# Nanobody design against an actinomycete universal stress protein

The target was a universal stress protein family protein from Actinomycetes.

Target sequence: MTVVIGYFGGPEGKAALHHGAMEAQNHGQRLVVVDATPTTGSDSDALRQLDHGGIEYQLHEARLPDPAENVLQAAQEHSASLIVIGLRHRSPVGKLLLGSHAQRVLLEADVPVLAVKSPPSATTG

Starting nanobody, numbered sequentially rather than by an antibody scheme: QVQLQESGGGLVQAGGSLRLSCAASGSDVSISIVTWYRQAPGKQREWVATMNFLGKAFYASSVEGRFTLSRDNAKNTVYLQMNSLKPEDTAVYYCNLLDPYGSYWGQGTQVTVSS

The predicted pose of the binder on its target:
């Protein structure tokens, strides 16, 4: 069984990478990462930290111009049991900001989607 | 708020040992990936060692066999034991913590190895 991470970048993308890696390890599943950032490798430090931590994953080559379509295609190609994506932090007015790529994945995926929120900076002392 | 406190740096003679500590608050090292980097003056930051969330340690080839990571979950702290130190190990050592919510850096601790 395979977990597919749709990595769209940013803090929410890093959260999805970590959550997806933990999910796959906890259930003995394979991990596939789709680096669907606008400039491939722009957040390479996060993937490098997975590498340096010995987290095995397959990097799926983005072959399509649409980031969300690459995630959906990768999920189908690898027979994914789960897609993991990140959601943007809420706006100051309390509305959830859902990126267009995340929205497409949520609406079009044929498998469960785990949406990971990157919470705002903690204000607890 | 996640904070990392590095400590244990100092001046040591070649062949000596130091133990660096990375104490975390506001995050849990037992579910995090904790990485040590180092940066010598005028050089780019270099990966040294990583402890993953399964508690397994991985090392750069330049330090393997000399440096050892360990983790104390009760103290929420990761240690880097540095043995057989060489002058080329002189650098500022930084701890990074990647947890489910973000990536955080300490301010660094100076290690100086005299010949």
């Amino acid at each position: 069984m395979t977990v597919v991470i749709g990595y769209f970048g940013g803090p929410e993308g890093k959260a999805a990478l970590h959550h997806g890696a933990m999910e796959a390890q906890n259930h003995g599943q394979r991990l596939v990462v789709v680096d669907a950032t606008p400039t491939t490798g722009s957040d390479s430090d996060a993937l490098r930290q997975l590498d340096h931590g010995g987290i095995e994953y397959q990097l799926h080559e983005a072959r399509l111009p649409d980031p969300a379509e690459n995630v959906l295609q990768a999920a189908q190609e690898h027979s994914a049991s789960l897609i993991v994506i990140g959601l943007r932090h809420r706006s100051p007015v309390g509305k959830l900001l859902l990126g267009s790529h995340a929205q497409r994945v949520l609406l079009e995926a044929d498998v469960p989607v785990l949406a990971v929120k990157s919470p705002p900076s903690a204000t607890t002392g | 708020q996640v904070q990392l406190q590095e400590s244990g740096g100092g001046l040591v003679q070649a062949g000596g040992s130091l133990r660096l500590s990375c104490a975390a608050s506001g995050s849990d090292v037992s579910i995090s990936i904790v990485t040590w980097y180092r940066q010598a003056p005028g050089k780019q930051r270099e990966w040294v060692a990583t402890m993953n969330f399964l508690g397994k340690a991985f090392y750069a080839s330049s330090v393997e066999g000399r440096f050892t990571l360990s983790r104390d979950n009760a103290k929420n702290t990761v240690y880097l034991q540095m043995n057989s130190l060489k002058p080329e190990d002189t650098a500022v050592y930084y701890c990074n913590l990647l947890d489910p919510y973000g990536s955080y850096w300490g301010q660094g601790t100076q290690v100086t190895v005299s010949s």

All structures and binding effects described here are model predictions, and experiments might show something different.

## The CDR3 loop and its CDR1 neighbor

The first variant carried Pro100→Thr in the nanobody's CDR3, where proline rested against the target's helical residues His18 and His19. By the model, it was less likely to bind, and the starting design remained the incumbent. No reliable binding pose emerged, so there were no contacts to explain the result. Threonine, branched close to the backbone, may have fitted this turn poorly.

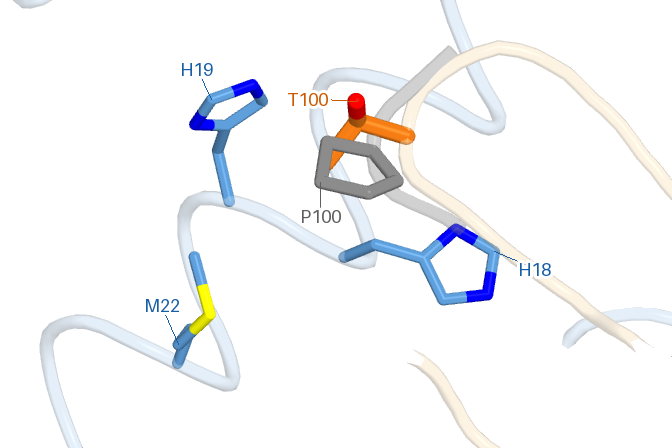
Pro100→Thr beside target His18, His19 and Met22, with the old side chain in gray, the new one in orange and target residues in blue. These views use one predicted model apiece and draw its polar contacts as dashes; the discussion ignores those that don't recur across predictions.

Ile31→Leu/Tyr101→Lys altered both CDR1 and CDR3. Ile31 touched target Met22 and hydrogen-bonded through its backbone to target His18, while Tyr101 lay against target Pro119. The model judged the pair less likely to bind. Leucine kept the hydrogen bond but lost Met22, and lysine still reached Pro119. Either the lost packing or the removal of an aromatic ring beside proline could have been responsible.

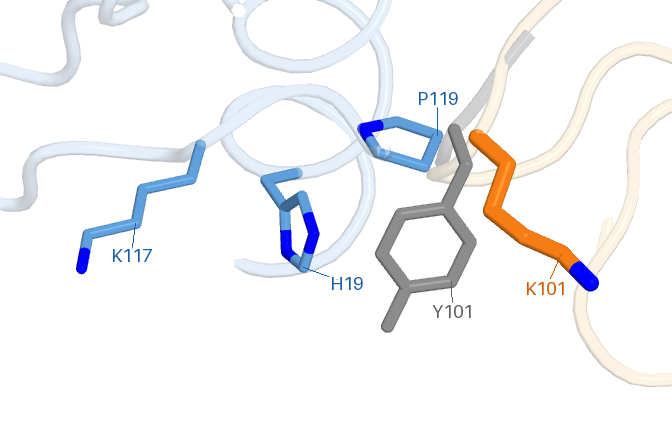
Tyr101→Lys near target His19, Lys117 and Pro119.

## Around the target's glycine loop

Asn52→Leu changed a CDR2 residue that sat against target Gly53 and hydrogen-bonded to its backbone. The predicted likelihood of binding fell sharply, and the model could not place the nanobody with confidence. Leucine is close to asparagine in size but has no polar side-chain atoms, which suggested that the hydrogen bond helped to anchor the loop.

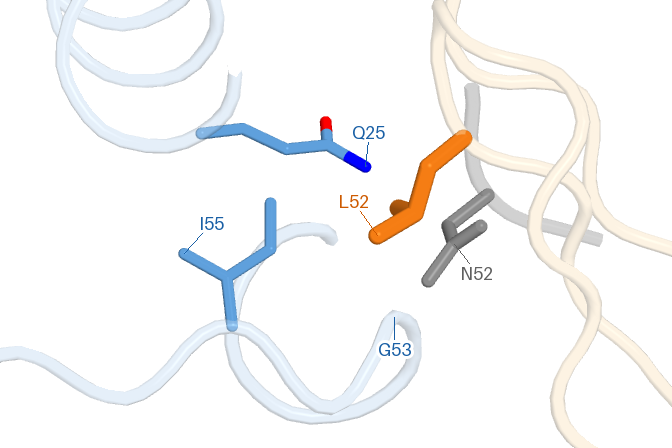
Asn52→Leu with target Gln25, Gly53 and Ile55.

In Phe58→Tyr/Pro100→Asn, the CDR2 phenylalanine had covered target Gly53 and Gly54, and the proline had touched target His18 and His19. This variant was more likely to bind, by the model, and became the incumbent. Tyr58 covered the same glycines. Asn100 stayed against His19, hydrogen-bonded to that residue's backbone, and bonded to His18 through both its own backbone and its side chain. Unlike proline, asparagine can donate hydrogen bonds, a plausible source of the gain, although the two replacements were not separated.

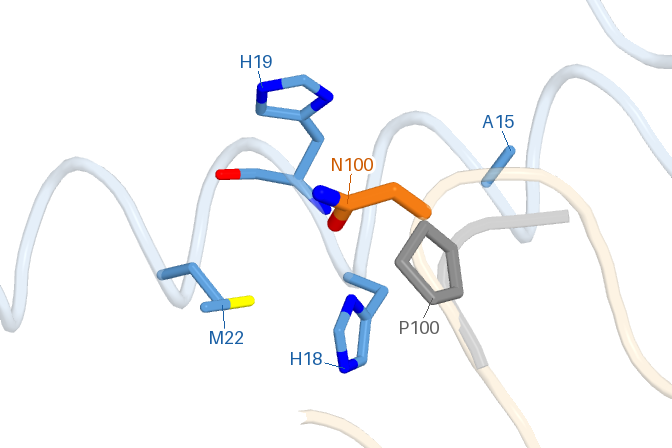
Pro100→Asn among target Ala15, His18, His19 and Met22.

Thr35→Ile/Asn52→Gly combined a change at a CDR1 residue that only grazed target Gln49 with one at the asparagine bonded to target Gly53. The model rated it far less likely to bind than the incumbent and found no dependable pose. Glycine, like leucine, could not supply the side-chain hydrogen bond, though Ile35 may also have contributed.

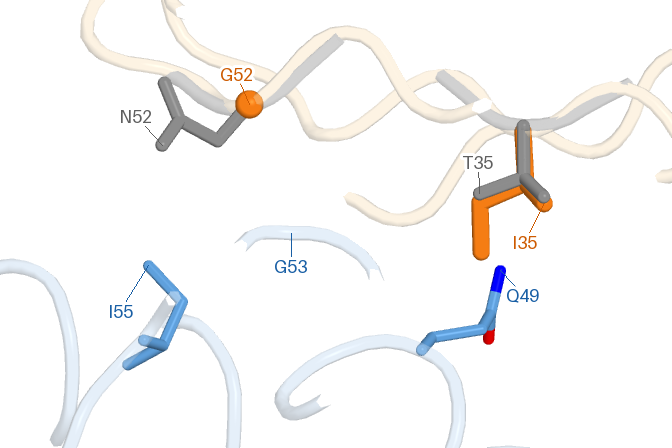
Thr35→Ile/Asn52→Gly, laid onto the incumbent's pose, with target Gln49, Gly53 and Ile55.

Next came Thr50→Leu/Asn96→Tyr. Thr50 in CDR2 fitted against target His52 and Gly53, and Asn96 in CDR3 hydrogen-bonded to target Gln49. Binding became much less likely in the prediction, with no well-defined complex. Both new side chains were larger and may have crowded a close-fitting surface, but their effects could not be told apart.

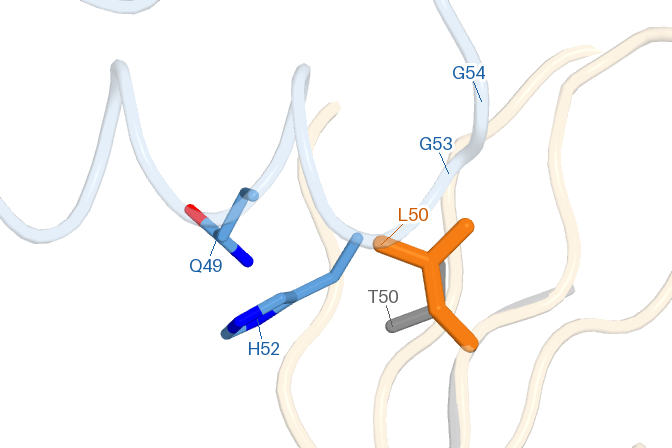
Thr50→Leu, with the variant laid onto the incumbent's pose, beside target Gln49, His52, Gly53 and Gly54.

## Between the target's helices

Ile33→Met replaced a CDR1 side chain that touched target His18. The model found this variant more likely to bind, making it the new incumbent. Methionine kept His18 and also reached target Leu50 and Ile55. Its longer, flexible, unbranched chain probably extended into hydrophobic space that isoleucine had left unfilled.

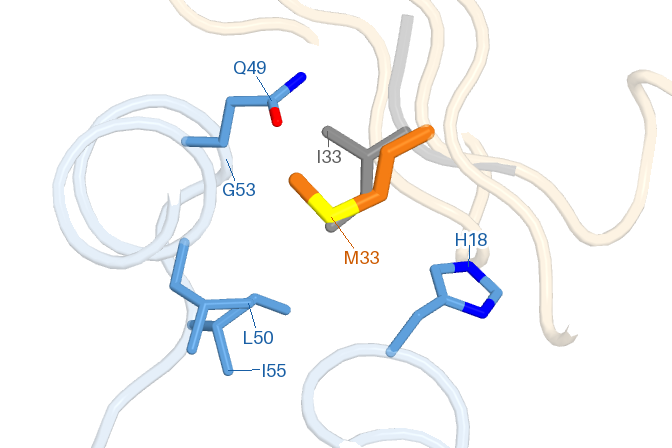
Ile33→Met with target His18, Gln49, Leu50, Gly53 and Ile55.

Leu98→Trp/Ser103→Asp made two changes in CDR3. In the incumbent, Leu98 lay against target Lys14 and His18, with a backbone hydrogen bond to His18, while Ser103 scarcely reached Lys14. The predicted chance of binding rose, and both replacements were carried forward.

Trp98 kept leucine's contacts, added target Leu17, Gln49 and Leu50, and hydrogen-bonded to the backbone of Lys14. Asp103 formed a salt bridge with that lysine. Elsewhere in the nanobody, framework Tyr37 gained a hydrogen bond to target Gln49, while Ile31 lost its bond to His18 and Met33 lost Leu50. An indole spanning two helices and a complementary charge both offered reasonable explanations, but neither was tested alone.

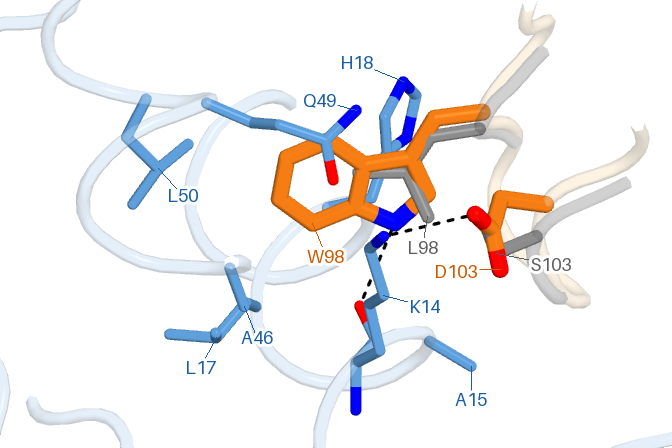
Leu98→Trp/Ser103→Asp with target Lys14, Leu17, His18, Gln49 and Leu50.

Trp98→Leu/Asn100→Pro restored two starting residues, in place of the tryptophan that spanned the helices and the asparagine bonded to target His18 and His19. By the model, the variant was far less likely to bind. Leu98 touched only target Lys14 and His18, and Pro100 met the histidines without hydrogen bonds. Ile31 regained its bond, but the nanobody lost those from Tyr37 to target Gln49 and from Tyr101 to target Ser118, as well as Met33's contact with target Ile55. The two CDR3 residues, taken together, appeared to support much of the interface.

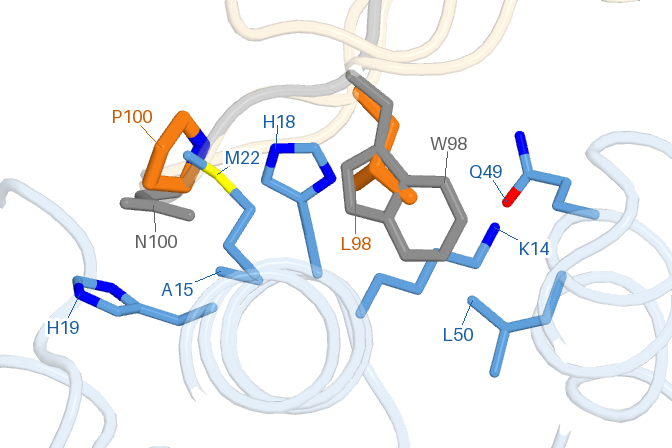
Trp98→Leu/Asn100→Pro near target Lys14, His18, His19, Gln49 and Leu50.

## The CDR2 tip and the target's C-terminal loop

Leu54→Phe/Tyr101→Arg involved opposite edges of the site. Leu54 in CDR2 touched target Gln25, and Tyr101 rested on target Pro119 while its backbone bonded to target Ser118. The model considered the variant about as likely to bind as the incumbent, which was retained. Phe54 added target Met22 and Ile55, but its neighbor Phe53 lost Met22 and Gln25. Arg101 kept Pro119 without the Ser118 bond. Gains and losses may have roughly cancelled.

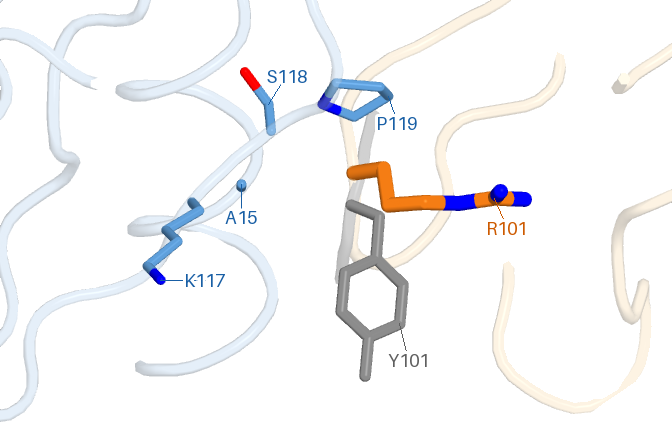
Tyr101→Arg with target Ala15, Lys117, Ser118 and Pro119.

Leu54→Phe was then made alone, again replacing the leucine beside target Gln25. The predicted likelihood of binding was essentially unchanged, and the replacement was not adopted. The ring again reached target Met22, Gln25 and Ile55, while the nanobody's Ile31 and Phe53 both lost Met22. The larger side chain seemed mainly to take over surface that its neighbors had already covered.

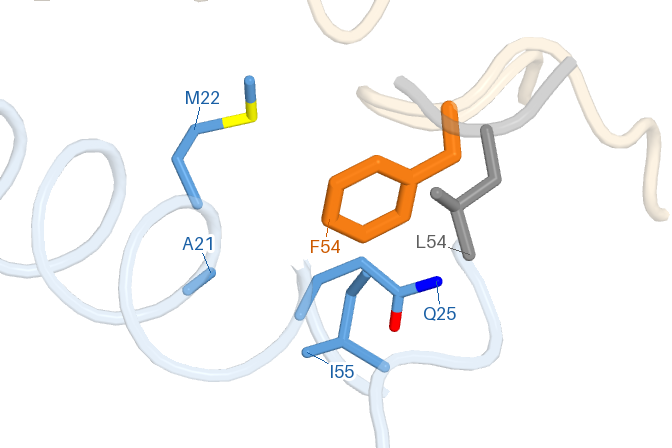
Leu54→Phe beside target Ala21, Met22, Gln25 and Ile55.

Asn52→Thr/Phe53→Ser changed adjacent CDR2 residues. The asparagine bonded to target Gly53, and the phenylalanine nestled among target His18, Ala21, Met22, Gln25 and Ile55. This variant was much less likely to bind, according to the model, and lacked a credible pose. Threonine may have been too short to reproduce the hydrogen bond, and serine could hardly fill the largely nonpolar space left by the ring. Either loss might have sufficed.

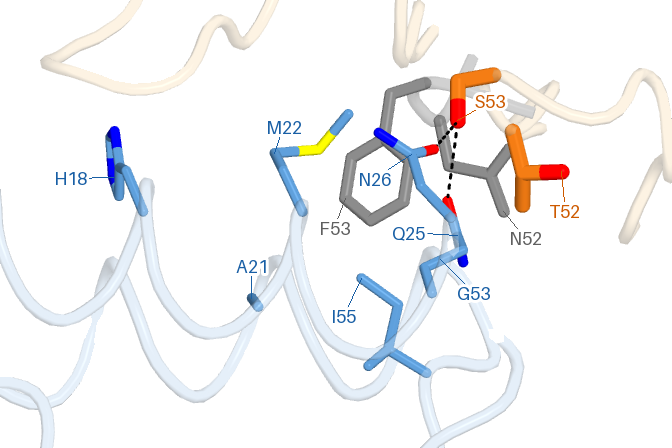
Asn52→Thr/Phe53→Ser with target His18, Ala21, Met22, Gln25, Gly53 and Ile55.

Tyr101→Arg by itself replaced the residue contacting target Ser118 and Pro119. The model scored it as less likely to bind. Arginine preserved both the backbone bond and the packing, so its own contacts did not explain the decline. Farther away, the nanobody's Met33 and Phe53 lost target His18 and Tyr37 lost its bond to target Gln49, although other contacts formed. Since the same replacement had shown no clear cost alongside Phe54, its effect apparently depended on context.

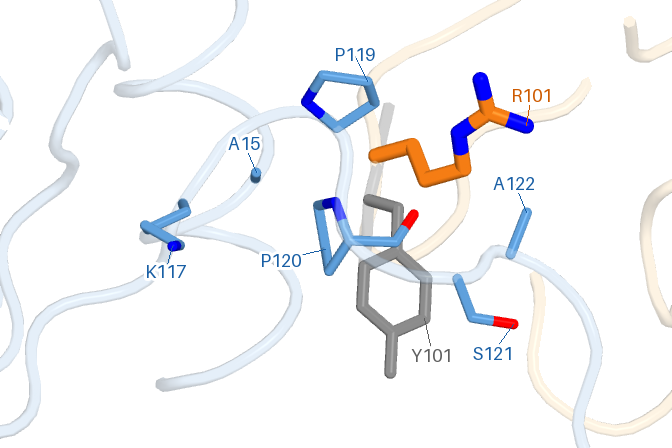
Tyr101→Arg near target Ala15, Lys117, Pro119 and Pro120.

## The histidine pair and the surrounding surface

Asn100→Pro/Tyr101→His replaced the asparagine bonded to target His18 and His19 and the tyrosine beside target Ser118 and Pro119. Binding was predicted to be less likely than for the incumbent. Pro100 touched only His18, and His101 kept Pro119 but lost the Ser118 bond. Proline again lacked asparagine's hydrogen bonds, a probable cost, though the histidine's share remained unknown.

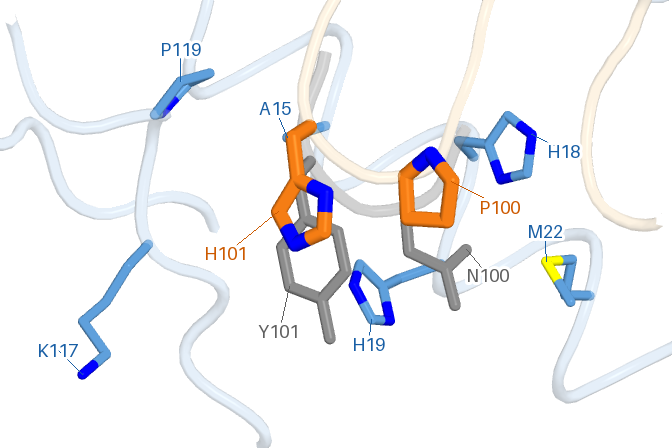
Asn100→Pro/Tyr101→His with target His18, His19, Lys117 and Pro119.

In Ser32→Gly/Asn100→Tyr, the CDR1 serine had made only glancing contact with target His18, whereas the asparagine had engaged both target histidines. The model's estimate of the chance of binding went down. Gly32 remained marginal. Tyr100 lay against His19 and hydrogen-bonded to it, but lost the bonds to His18 and to the His19 backbone. A long aromatic side chain probably could not match the compact amide's geometry, although glycine may also have loosened CDR1.

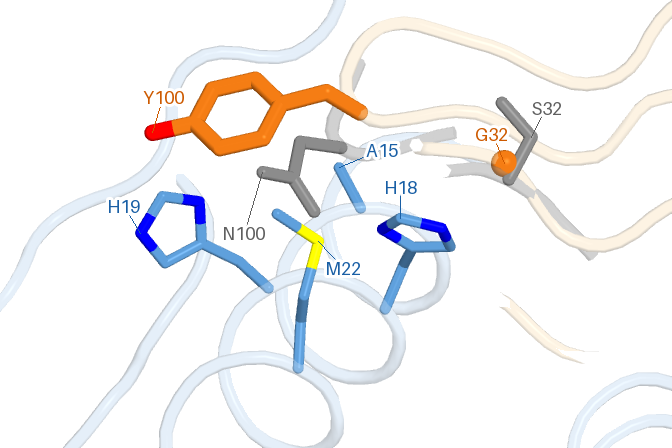
Ser32→Gly/Asn100→Tyr near target Ala15, His18, His19 and Met22.

Thr35→Arg/Trp98→Phe altered the threonine at the fringe of target Gln49 and the tryptophan reaching from target Lys14 to Leu50. The variant came out far less likely to bind, and the model settled on no trustworthy pose. Phenylalanine is smaller than tryptophan and lacks its ring NH, while arginine may have forced bulk and charge into a confined space. The blame could not be divided between them.

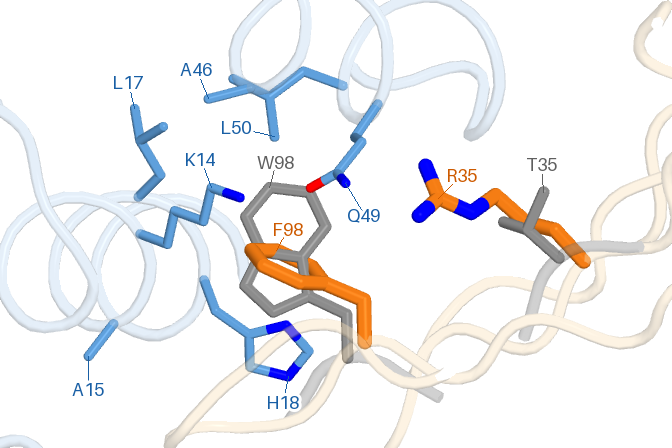
Thr35→Arg/Trp98→Phe with target Lys14, Leu17, His18, Gln49 and Leu50.

Tyr58→Ile/Asn100→Arg replaced the ring over target Gly53 and Gly54 and the amide bonded to the target histidines. The modelled likelihood of binding dropped steeply. Ile58 touched only Gly53, and Arg100 lay against His18 and His19 without hydrogen-bonding to either. Losing both a flat cover for the glycines and the polar network probably accounted for the fall.

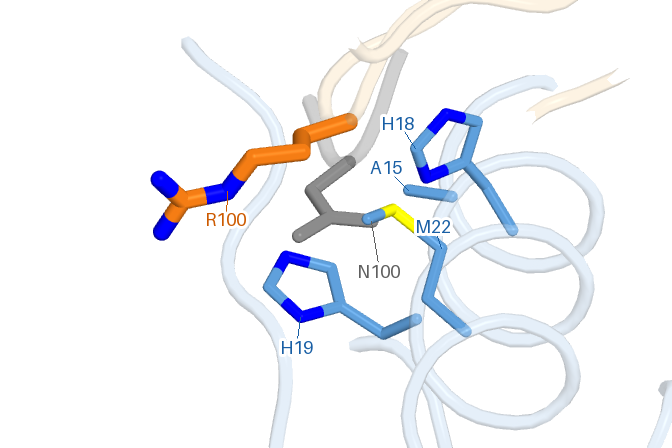
Asn100→Arg beside target Ala15, His18, His19 and Met22.

## What the target wants from a binder

The best design overall carried Ile33→Met/Phe58→Tyr/Leu98→Trp/Pro100→Asn/Ser103→Asp. By the model, it was far more likely to bind than the starting nanobody, and its interface was predicted with confidence.

Final sequence: QVQLQESGGGLVQAGGSLRLSCAASGSDVSISMVTWYRQAPGKQREWVATMNFLGKAYYASSVEGRFTLSRDNAKNTVYLQMNSLKPEDTAVYYCNLWDNYGDYWGQGTQVTVSS

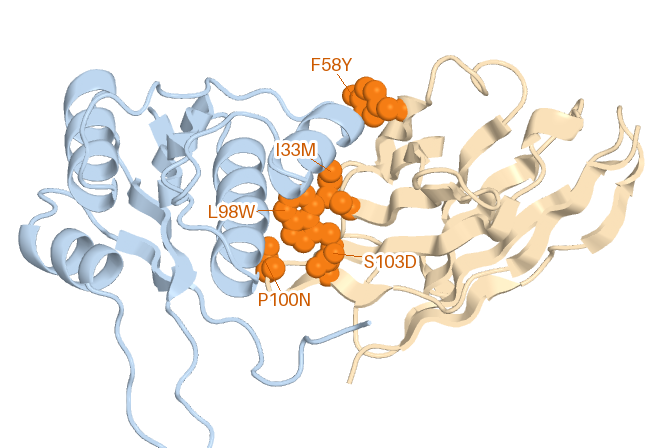
The whole final complex, with the target in pale blue, the nanobody in pale orange and side chains that differ from the start as orange spheres.

The predictions favored well-fitted nonpolar side chains around target His18. These were the nanobody's flexible Met33 reaching target Ile55, Phe53 beside target Ala21 and Met22, and Trp98 between target Lys14 and Leu50. Only Met33's benefit was shown in isolation. An aromatic ring at binder position 58 suited the target's exposed glycines, and tyrosine remained the preferred residue at 101, against target Pro119.

The favored polar residues were compact and had specific partners: binder Asn52 with the backbone of target Gly53, Asn96 with target Gln49, Asn100 with the target histidines, and Asp103 with target Lys14.

The predictions argued against replacing Asn52, since every such variant lost its pose, and against giving up Asn100. With less certainty, because the replacements came in pairs, they disfavored shrinking the rings at binder positions 53, 58 and 98 or enlarging the residues at 35, 50 and 96. Extra bulk at position 54 brought no predicted advantage, probably because it covered target surface that was already occupied.